Engineer: Which surface does the binder cover? The target is an HTH merR-type domain-containing protein from Actinomycetota: MSQQPNSEHYRMAVYVISVAAELSGMHPQTLRNYERVGLLRPARTQGGSRRYSEADIALLHRIAQLVESGMNLEGIRHVLTLETEVGQLRSEVQALREHLAQQRASRGELVPTRQVLSVFTRRSGFFGEQ

The starting antibody Fv is: VH: QVQLQESGPGLVKPSETLSLTCTVSGFSISDYSVHWVRQAPGKGLEWLGVILIEGVILYNTPFTSRLTISVDTSKNQFSLKLSSVTAADTAVYYCARSKYTEMDHWGQGTLVTVSS VL: EIVLTQSPDFQSVTPKEKVTITCRASQSYYIILHWYQQKPDQSPKLLIKHNSQLVSGIPSRFSGSGSGTDFTLTINSLEAEDAATYYCQQSYASRRTFGQGTKLEIK

Folding the sequences together gives this model.
């Protein structure tokens, strides 16, 4: 399965710890340690066995990067929190930009008569968005 | 001594299925992953896919519809089948072992030519 | 998808010179990067694993460095036997990608 961060498969928790260790290039005990200290929260099966998603593997790569830079665990937690917030804000900005582009396209398709145009444009005299 | 050896027909007709075997020895196939990598003449290396431990199979995206990778643990053999081949599939095919991410041992490679 | 771009594509080099080959990733993710050497008509051989770890049996003139998106293979005193094509290879989650290769020839 070819999976990238644009699908439900990306967050689907399918990998056992030995496979997750291989995909992340880490020892299984390192993965358990990261869960114990709260940096990673893999899903559990009904029997309590851990399952990791592609998103969990990407997070493991990010944690490894931060550890390599000399950051302690509390610092890593703060950076990961901030990265989540930045990602959410970037998604919101993109959605707003797309909404503005749709408004400009809709206005560009109006081909009214002079009288009809003046009536419709006055109905919405204070558009705050261009 | 860790060994990987590719084998199969050197010539395959267009539209048919290319079929290769990688026979391994000197390590436990339950502890290692085996990759398939190819190299067109004069070109670079192209990763095709892997059988990870626990039997998880991953394919490179362009090959998901045509490529099948499998293992026969009783024979220490890994297999590759690539369907609907064209001249673009002419390459040397390698199998290679990894435990985590690095491919630390490679087979000698086998040339497969796709020609009528 | 992570694309690895190596530089240069080709270099004609003089023995005993220092040679630097770069590998740049298209994404800023933390990738795990390996370097391979391939001599004519031979299989690739692992030189450097995990960015900078020299593989046992590889001469100490080879070294690897870098992180993030920019990685370097260095040959500190080139020998004639080092004429080969060099590939970087990334591992990130379920993906493996090779760079396009850098061919070194001896002048």
């Amino acid at each position: 399965m070819s999976q990238q961060p644009n699908s439900e498969h990306y967050r689907m928790a399918v990998y056992v710890i030995s496979v997750a260790a291989e995909l992340s290039g880490m020892h299984p005990q390192t993965l358990r340690n990261y869960e114990r200290v709260g940096l990673l929260r893999p899903a559990r099966t009904q029997g309590g066995s851990r399952r990791y998603s592609e998103a969990d593997i990407a997070l493991l790569h990010r944690i490894a990067q931060l550890v390599e830079s000399g950051m302690n665990l509390e610092g890593i937690r703060h950076v990961l929190t901030l990265e989540t917030e930045v990602g959410q804000l970037r998604s919101e900005v993109q959605a707003l930009r797309e909404h503005l582009a749709q408004q400009r396209a809709s206005r560009g398709e109006l081909v009214p008569t002079r009288q009809v145009l003046s009536v419709f444009t006055r109905r919405s005299g204070f558009f705050g968005e261009q | 001594q860790v060994q990987l050896q590719e084998s199969g027909p050197g010539l395959v007709k267009p539209s048919e299925t290319l079929s290769l075997t990688c026979t391994v020895s000197g390590f436990s196939i339950s502890d290692y992953s085996v990759h398939w990598v190819r190299q067109a003449p004069g070109k670079g290396l192209e990763w095709l896919g892997v059988i990870l431990i626990e039997g998880v199979i991953l394919y490179n995206t362009p090959f998901t519809s045509r490529l099948t990778i499998s293992v026969d643990t009783s024979k220490n053999q890994f297999s590759l089948k690539l369907s609907s081949v064209t001249a673009a599939d002419t390459a040397v095919y390698y199998c290679a072992r990894s435990k985590y991410t690095e491919m630390d041992h490679w087979g000698q490679g086998t040339l497969v030519t796709v020609s009528s | 998808e992570i694309v690895l771009t190596q530089s240069p594509d080709f270099q004609s080099v003089t023995p005993k010179e220092k040679v630097t080959i770069t590998c740049r990733a298209s994404q800023s993710y933390y990738i795990i990067l390996h370097w391979y050497q391939q001599k004519p008509d031979q299989s690739p051989k692992l030189l450097i694993k995990h960015n900078s770890q020299l593989v046992s049996g590889i001469p100490s003139r080879f070294s690897g460095s870098g992180s993030g998106t920019d990685f370097t293979l260095t040959i500190n005193s080139l020998e004639a036997e080092d004429a080969a094509t060099y590939y970087c290879q990334q591992s990130y989650a379920s993906r493996r990608t090779f760079g396009q290769g850098t061919k070194l020839e001896i002048k």

Analyst: It covers a mostly helical patch. Numbering each chain sequentially, the heavy chain lies over target S18 to M26, and the light chain over target E54 to Q65. All structures and outcomes here come from comparing predicted interfaces, and none is measured.

Engineer: What does the first trial, light-chain Y92T, do?

Analyst: Predicted binding is greatly reduced. The tyrosine rests against target A58 and H61, and with threonine the binder has no reliable placement. A short, branched side chain probably cannot replace the ring's broad surface.

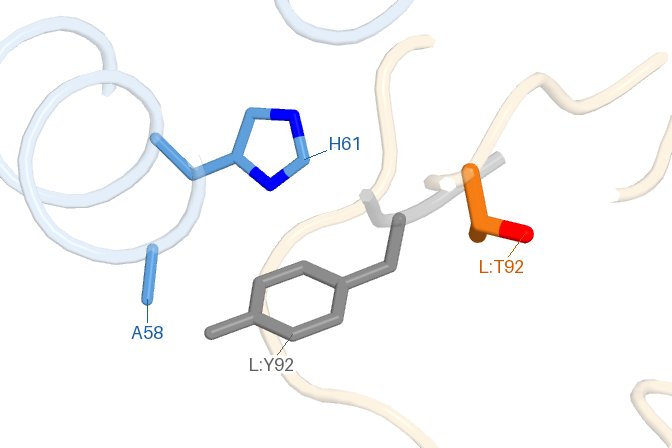
Light-chain Y92T beside target A58 and H61, with the old side chain gray, the new one orange and target residues blue. Each close-up shows one of several predicted models, with close polar atoms joined by dashes; the text counts only contacts that most of the models share.

Engineer: And heavy-chain K99Y with light-chain S94N?

Analyst: That ranks far lower. The lysine grazes target E22 and the serine hydrogen-bonds to target E54, while the variant's position is uncertain. Losing a positive charge near glutamate could matter, as could lengthening the serine.

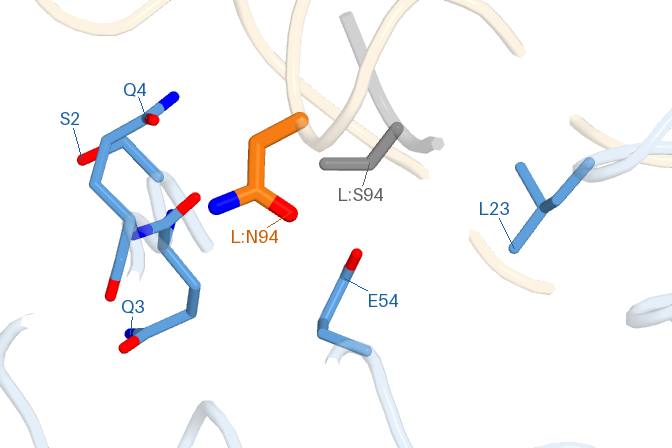
Light-chain S94N, overlaid on the earlier pose, near target L23 and E54.

Engineer: What about heavy-chain I53N with light-chain R96Y?

Analyst: It is a much poorer predicted binder. The isoleucine contacts target S18, and the arginine brushes target E22 and L23. Another positive charge near that glutamate goes, but without a dependable new structure, neither swap can be singled out.

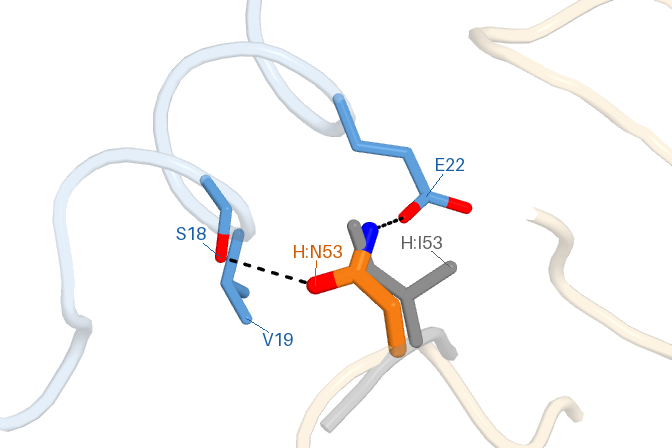
Heavy-chain I53N beside target S18, V19 and E22.

Engineer: How do heavy-chain L52Y and Y100L fare?

Analyst: They are predicted to weaken binding sharply. The leucine sits against target E22 and L23, and the tyrosine spans target A21, E22, G25 and M26. No clear arrangement emerges afterward. One site may become crowded, or the other underfilled.

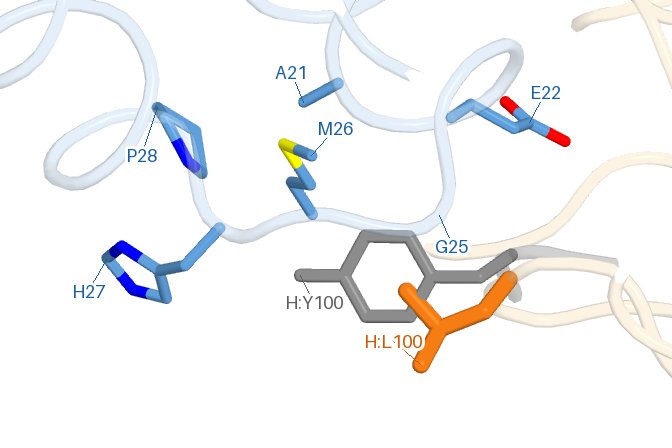
Heavy-chain Y100L, overlaid on the earlier pose, near target A21, E22, G25 and M26.

Engineer: And heavy-chain Y100P with T101S?

Analyst: These also rank far lower, leaving the new contacts unresolved. Proline removes the same ring and restricts the backbone, while serine trims a threonine that skims target E22 and G25. The ring seems the likelier loss, though it is not tested alone.

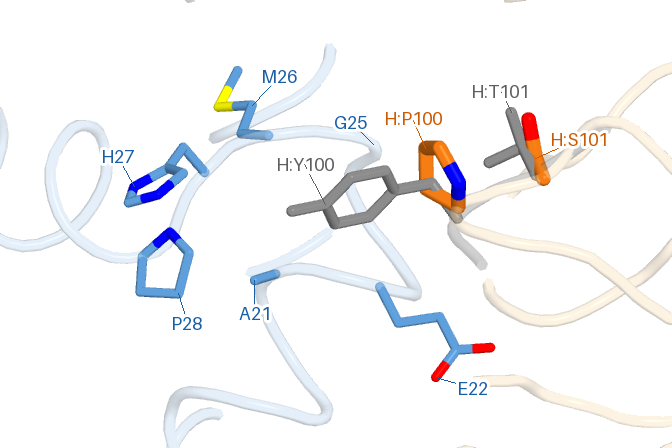
Heavy-chain Y100P and T101S, overlaid on the earlier pose, near target E22, G25 and M26.

Engineer: What happens with heavy-chain T101H and light-chain Y92L?

Analyst: They are predicted to destabilize the complex severely, and no trustworthy fit appears. Histidine adds bulk near target E22 and G25, and leucine replaces the ring against target A58 and H61. Alongside light-chain Y92T, this suggests that ring matters, although the histidine could be responsible.

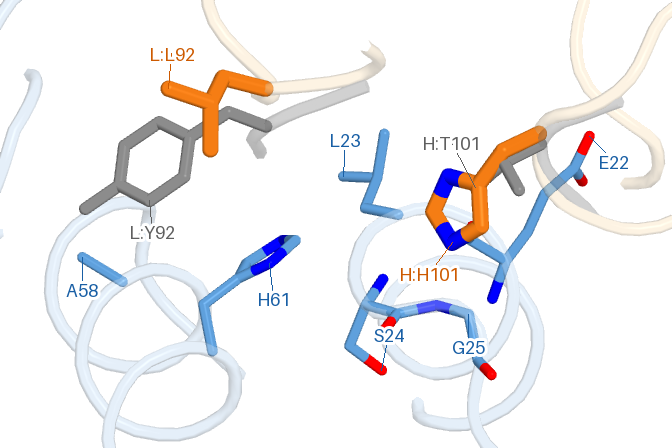
Heavy-chain T101H and light-chain Y92L, overlaid on the earlier pose, near target E22, G25, A58 and H61.

Engineer: And heavy-chain Y59L with light-chain Y30A?

Analyst: Predicted binding is much reduced, with the binder's placement in doubt. Heavy-chain Y59 has no consistent target contact, whereas light-chain Y30 lies against target H61 and Q65 and makes a backbone hydrogen bond to that histidine. Alanine plausibly removes the packing that supports this bond.

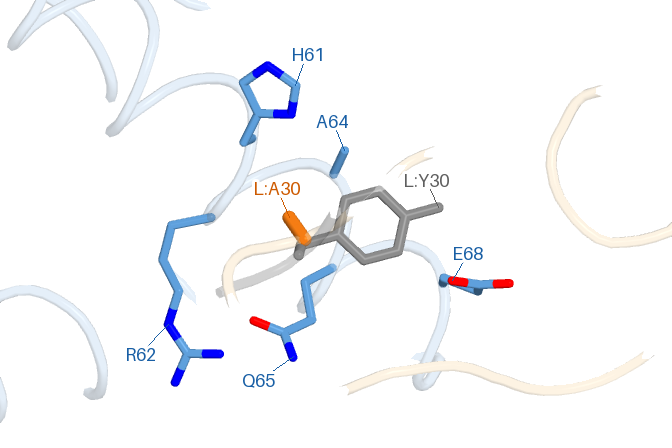
Light-chain Y30A, overlaid on the earlier pose, near target H61, R62 and Q65.

Engineer: What does light-chain A93V do?

Analyst: It ranks far higher and becomes the working design. Valine keeps alanine's contact with target I57 and backbone hydrogen bond to target H61, and also reaches target E54 and A58. Its extra methyl groups probably fill space along the helix, outweighing a lost hydrogen bond between heavy-chain E54 and target S18.

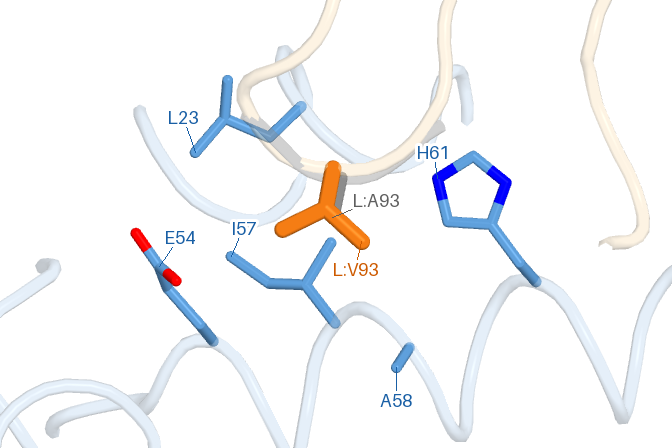
Light-chain A93V beside target E54, I57, A58 and H61.

Engineer: How about heavy-chain I53H with light-chain R95W?

Analyst: That is a poorer predicted binder than the working design. Histidine keeps the contact with target S18 and adds a hydrogen bond to target E22, and heavy-chain E54 regains its bond. However, heavy-chain V56 loses target V19. Neither residue at light-chain 95 steadily meets the target. The new polar bonds may not repay the lost hydrophobic contact.

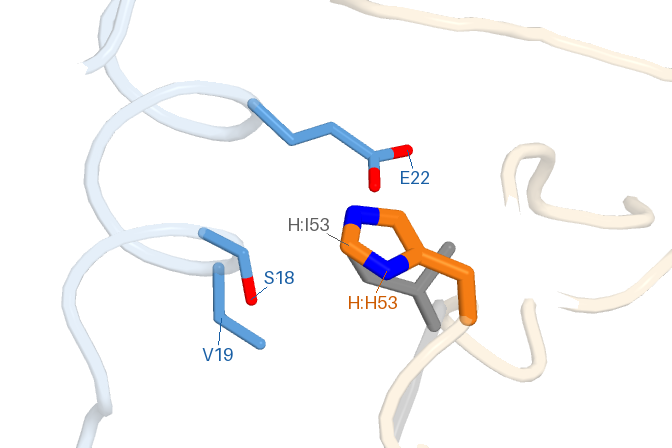
Heavy-chain I53H beside target S18, V19 and E22.

Engineer: And light-chain Y29F with Y30F?

Analyst: They are predicted to weaken binding greatly. Light-chain Y29 contacts target Q3, and light-chain Y30 contacts target H61 and Q65, but the variant cannot be placed with confidence. Only the hydroxyls are removed, so at least one seems important, though the contacts do not show why.

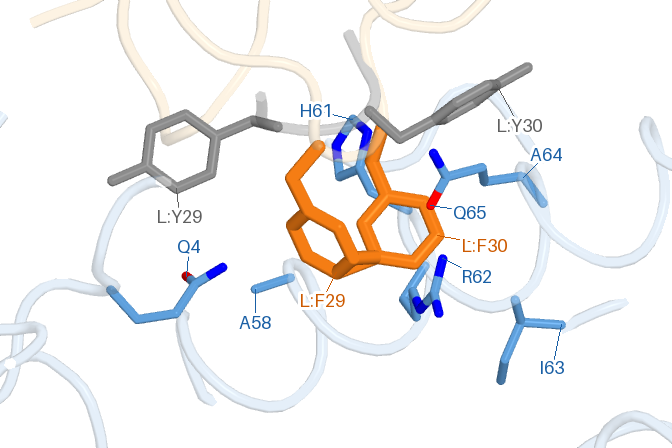
Light-chain Y29F and Y30F, overlaid on the earlier pose, near target Q4, H61 and Q65.

Engineer: What comes of heavy-chain L58I?

Analyst: It ranks lower. Leucine lightly touches target Y15 and L23, and isoleucine grazes only the latter. Branching nearer the backbone may fit less well, even though heavy-chain I53 gains a backbone hydrogen bond to target E22 and heavy-chain E54 bonds to target S18.

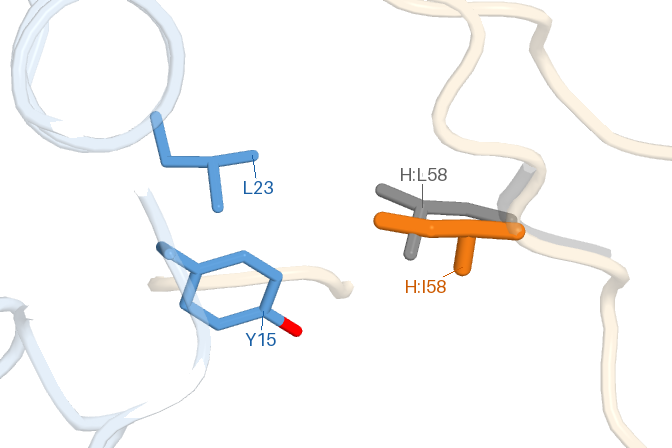
Heavy-chain L58I beside target Y15 and L23.

Engineer: And heavy-chain I53P with light-chain R95M?

Analyst: Predicted binding is improved, and both swaps enter the working design. Proline contacts target E22 where isoleucine met target S18, while light-chain 95 still lacks a steady partner. Heavy-chain Y100 gains a backbone hydrogen bond to target E22 and contacts with target H27 and P28. The loops may settle differently, but this trial cannot divide the credit.

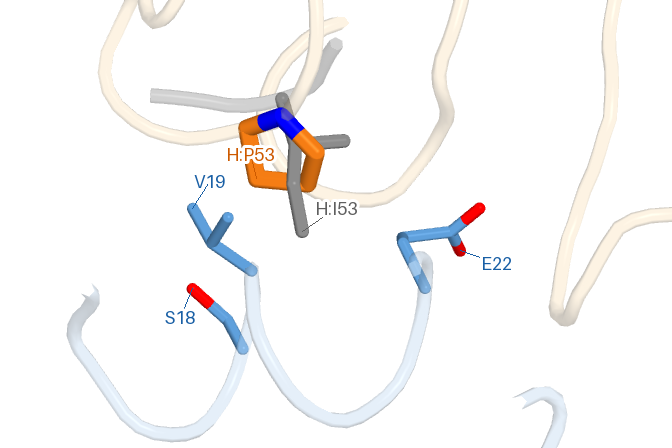
Heavy-chain I53P beside target S18, V19 and E22.

Engineer: What does light-chain M95R do alone?

Analyst: It ranks lower, so methionine stays. Neither side chain consistently touches the target, so the contacts do not explain this. Methionine evidently contributes, perhaps through loop shape.

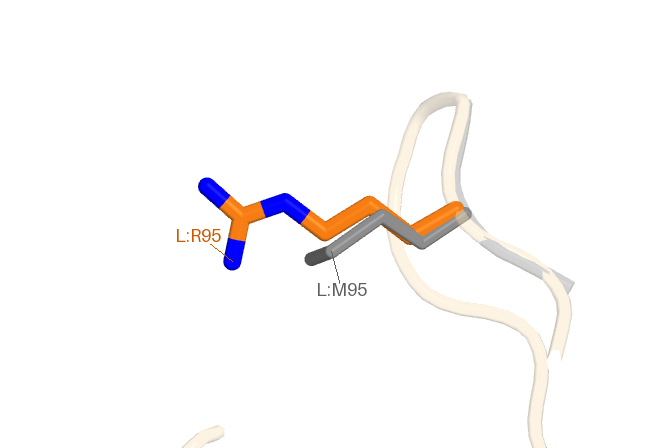
Light-chain M95R, with no target residue close enough to draw.

Engineer: And light-chain S94G?

Analyst: That is a far poorer predicted binder, with no settled orientation. The serine now only brushes target L23 and E54, so glycine's flexibility may be the larger cost, loosening the loop that carries light-chain Y92 and V93.

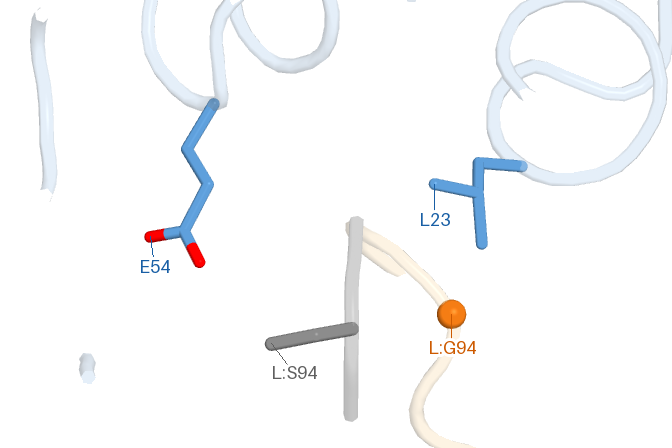
Light-chain S94G beside target L23 and E54.

Engineer: How does heavy-chain K99G fare?

Analyst: It is predicted to destabilize the complex greatly. Lysine's contact with target E22 is marginal, yet with glycine the interface becomes uncertain. Both trials replacing this lysine fare badly, suggesting that its charge or its support of the loop matters.

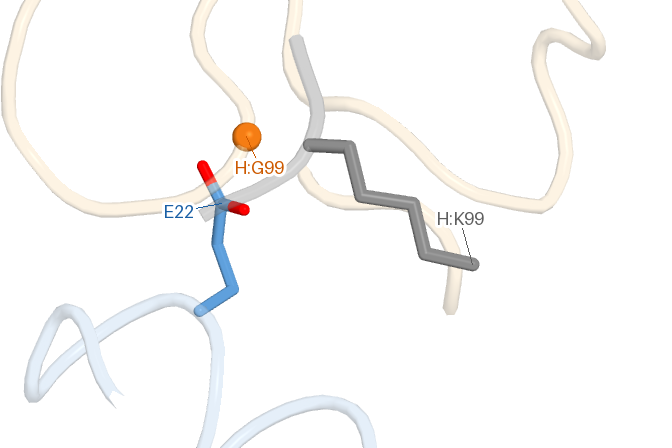
Heavy-chain K99G beside target E22.

Engineer: And heavy-chain E102P?

Analyst: It is predicted to strengthen binding and joins the working design. Neither residue has a steady target contact, and target E22 loses its hydrogen bond with heavy-chain S33 and its contact with heavy-chain P53. Those changes do not explain the gain. Proline may stiffen the loop or relieve repulsion from an acidic patch.

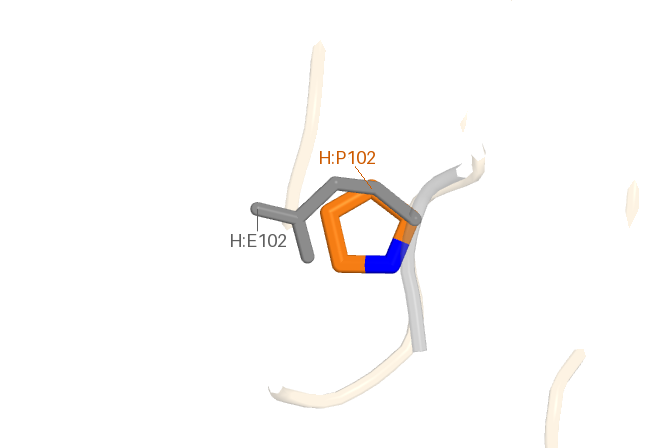
Heavy-chain E102P, with no target residue close enough to draw.

Engineer: Which design ranks highest overall?

Analyst: The one carrying heavy-chain I53P and E102P with light-chain A93V and R95M. It ranks far above the start and has a confidently predicted interface: VH: QVQLQESGPGLVKPSETLSLTCTVSGFSISDYSVHWVRQAPGKGLEWLGVILPEGVILYNTPFTSRLTISVDTSKNQFSLKLSSVTAADTAVYYCARSKYTPMDHWGQGTLVTVSS VL: EIVLTQSPDFQSVTPKEKVTITCRASQSYYIILHWYQQKPDQSPKLLIKHNSQLVSGIPSRFSGSGSGTDFTLTINSLEAEDAATYYCQQSYVSMRTFGQGTKLEIK

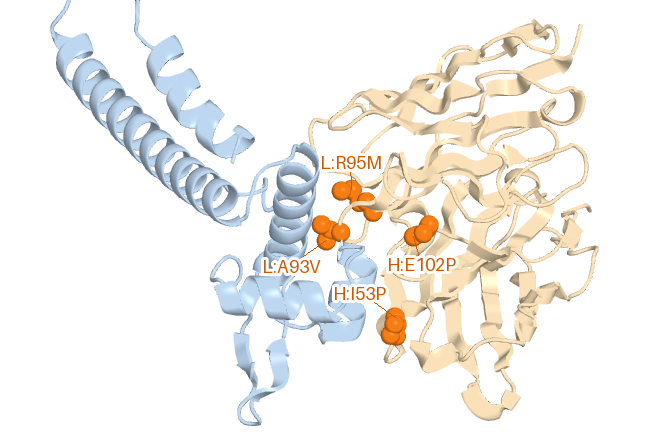
The whole final complex, with the target pale blue, the binder pale orange and side chains that differ from the start as orange spheres.

Engineer: So what does this target want from a binder?

Analyst: The predictions favor close packing around target E22 and H61. The glutamate takes a hydrogen bond from heavy-chain S98 and backbone bonds from heavy-chain Y100 and T101. That tyrosine covers target A21 and G25 through P28, while hydrophobic heavy-chain L52 and V56 cover target V19.

Around target H61, they favor tyrosines at light-chain 30 and 92, with light-chain I32 alongside, and a compact hydrophobic valine at light-chain 93. Positions with little contact matter too: lysine at heavy-chain 99, proline at heavy-chain 102, serine at light-chain 94 and methionine at light-chain 95.

They disfavor glycine at heavy-chain 99 or light-chain 94, and replacing the contacting tyrosines, though only light-chain Y92 is tested alone among those. Extra hydrogen bonds by themselves do not ensure better predicted binding.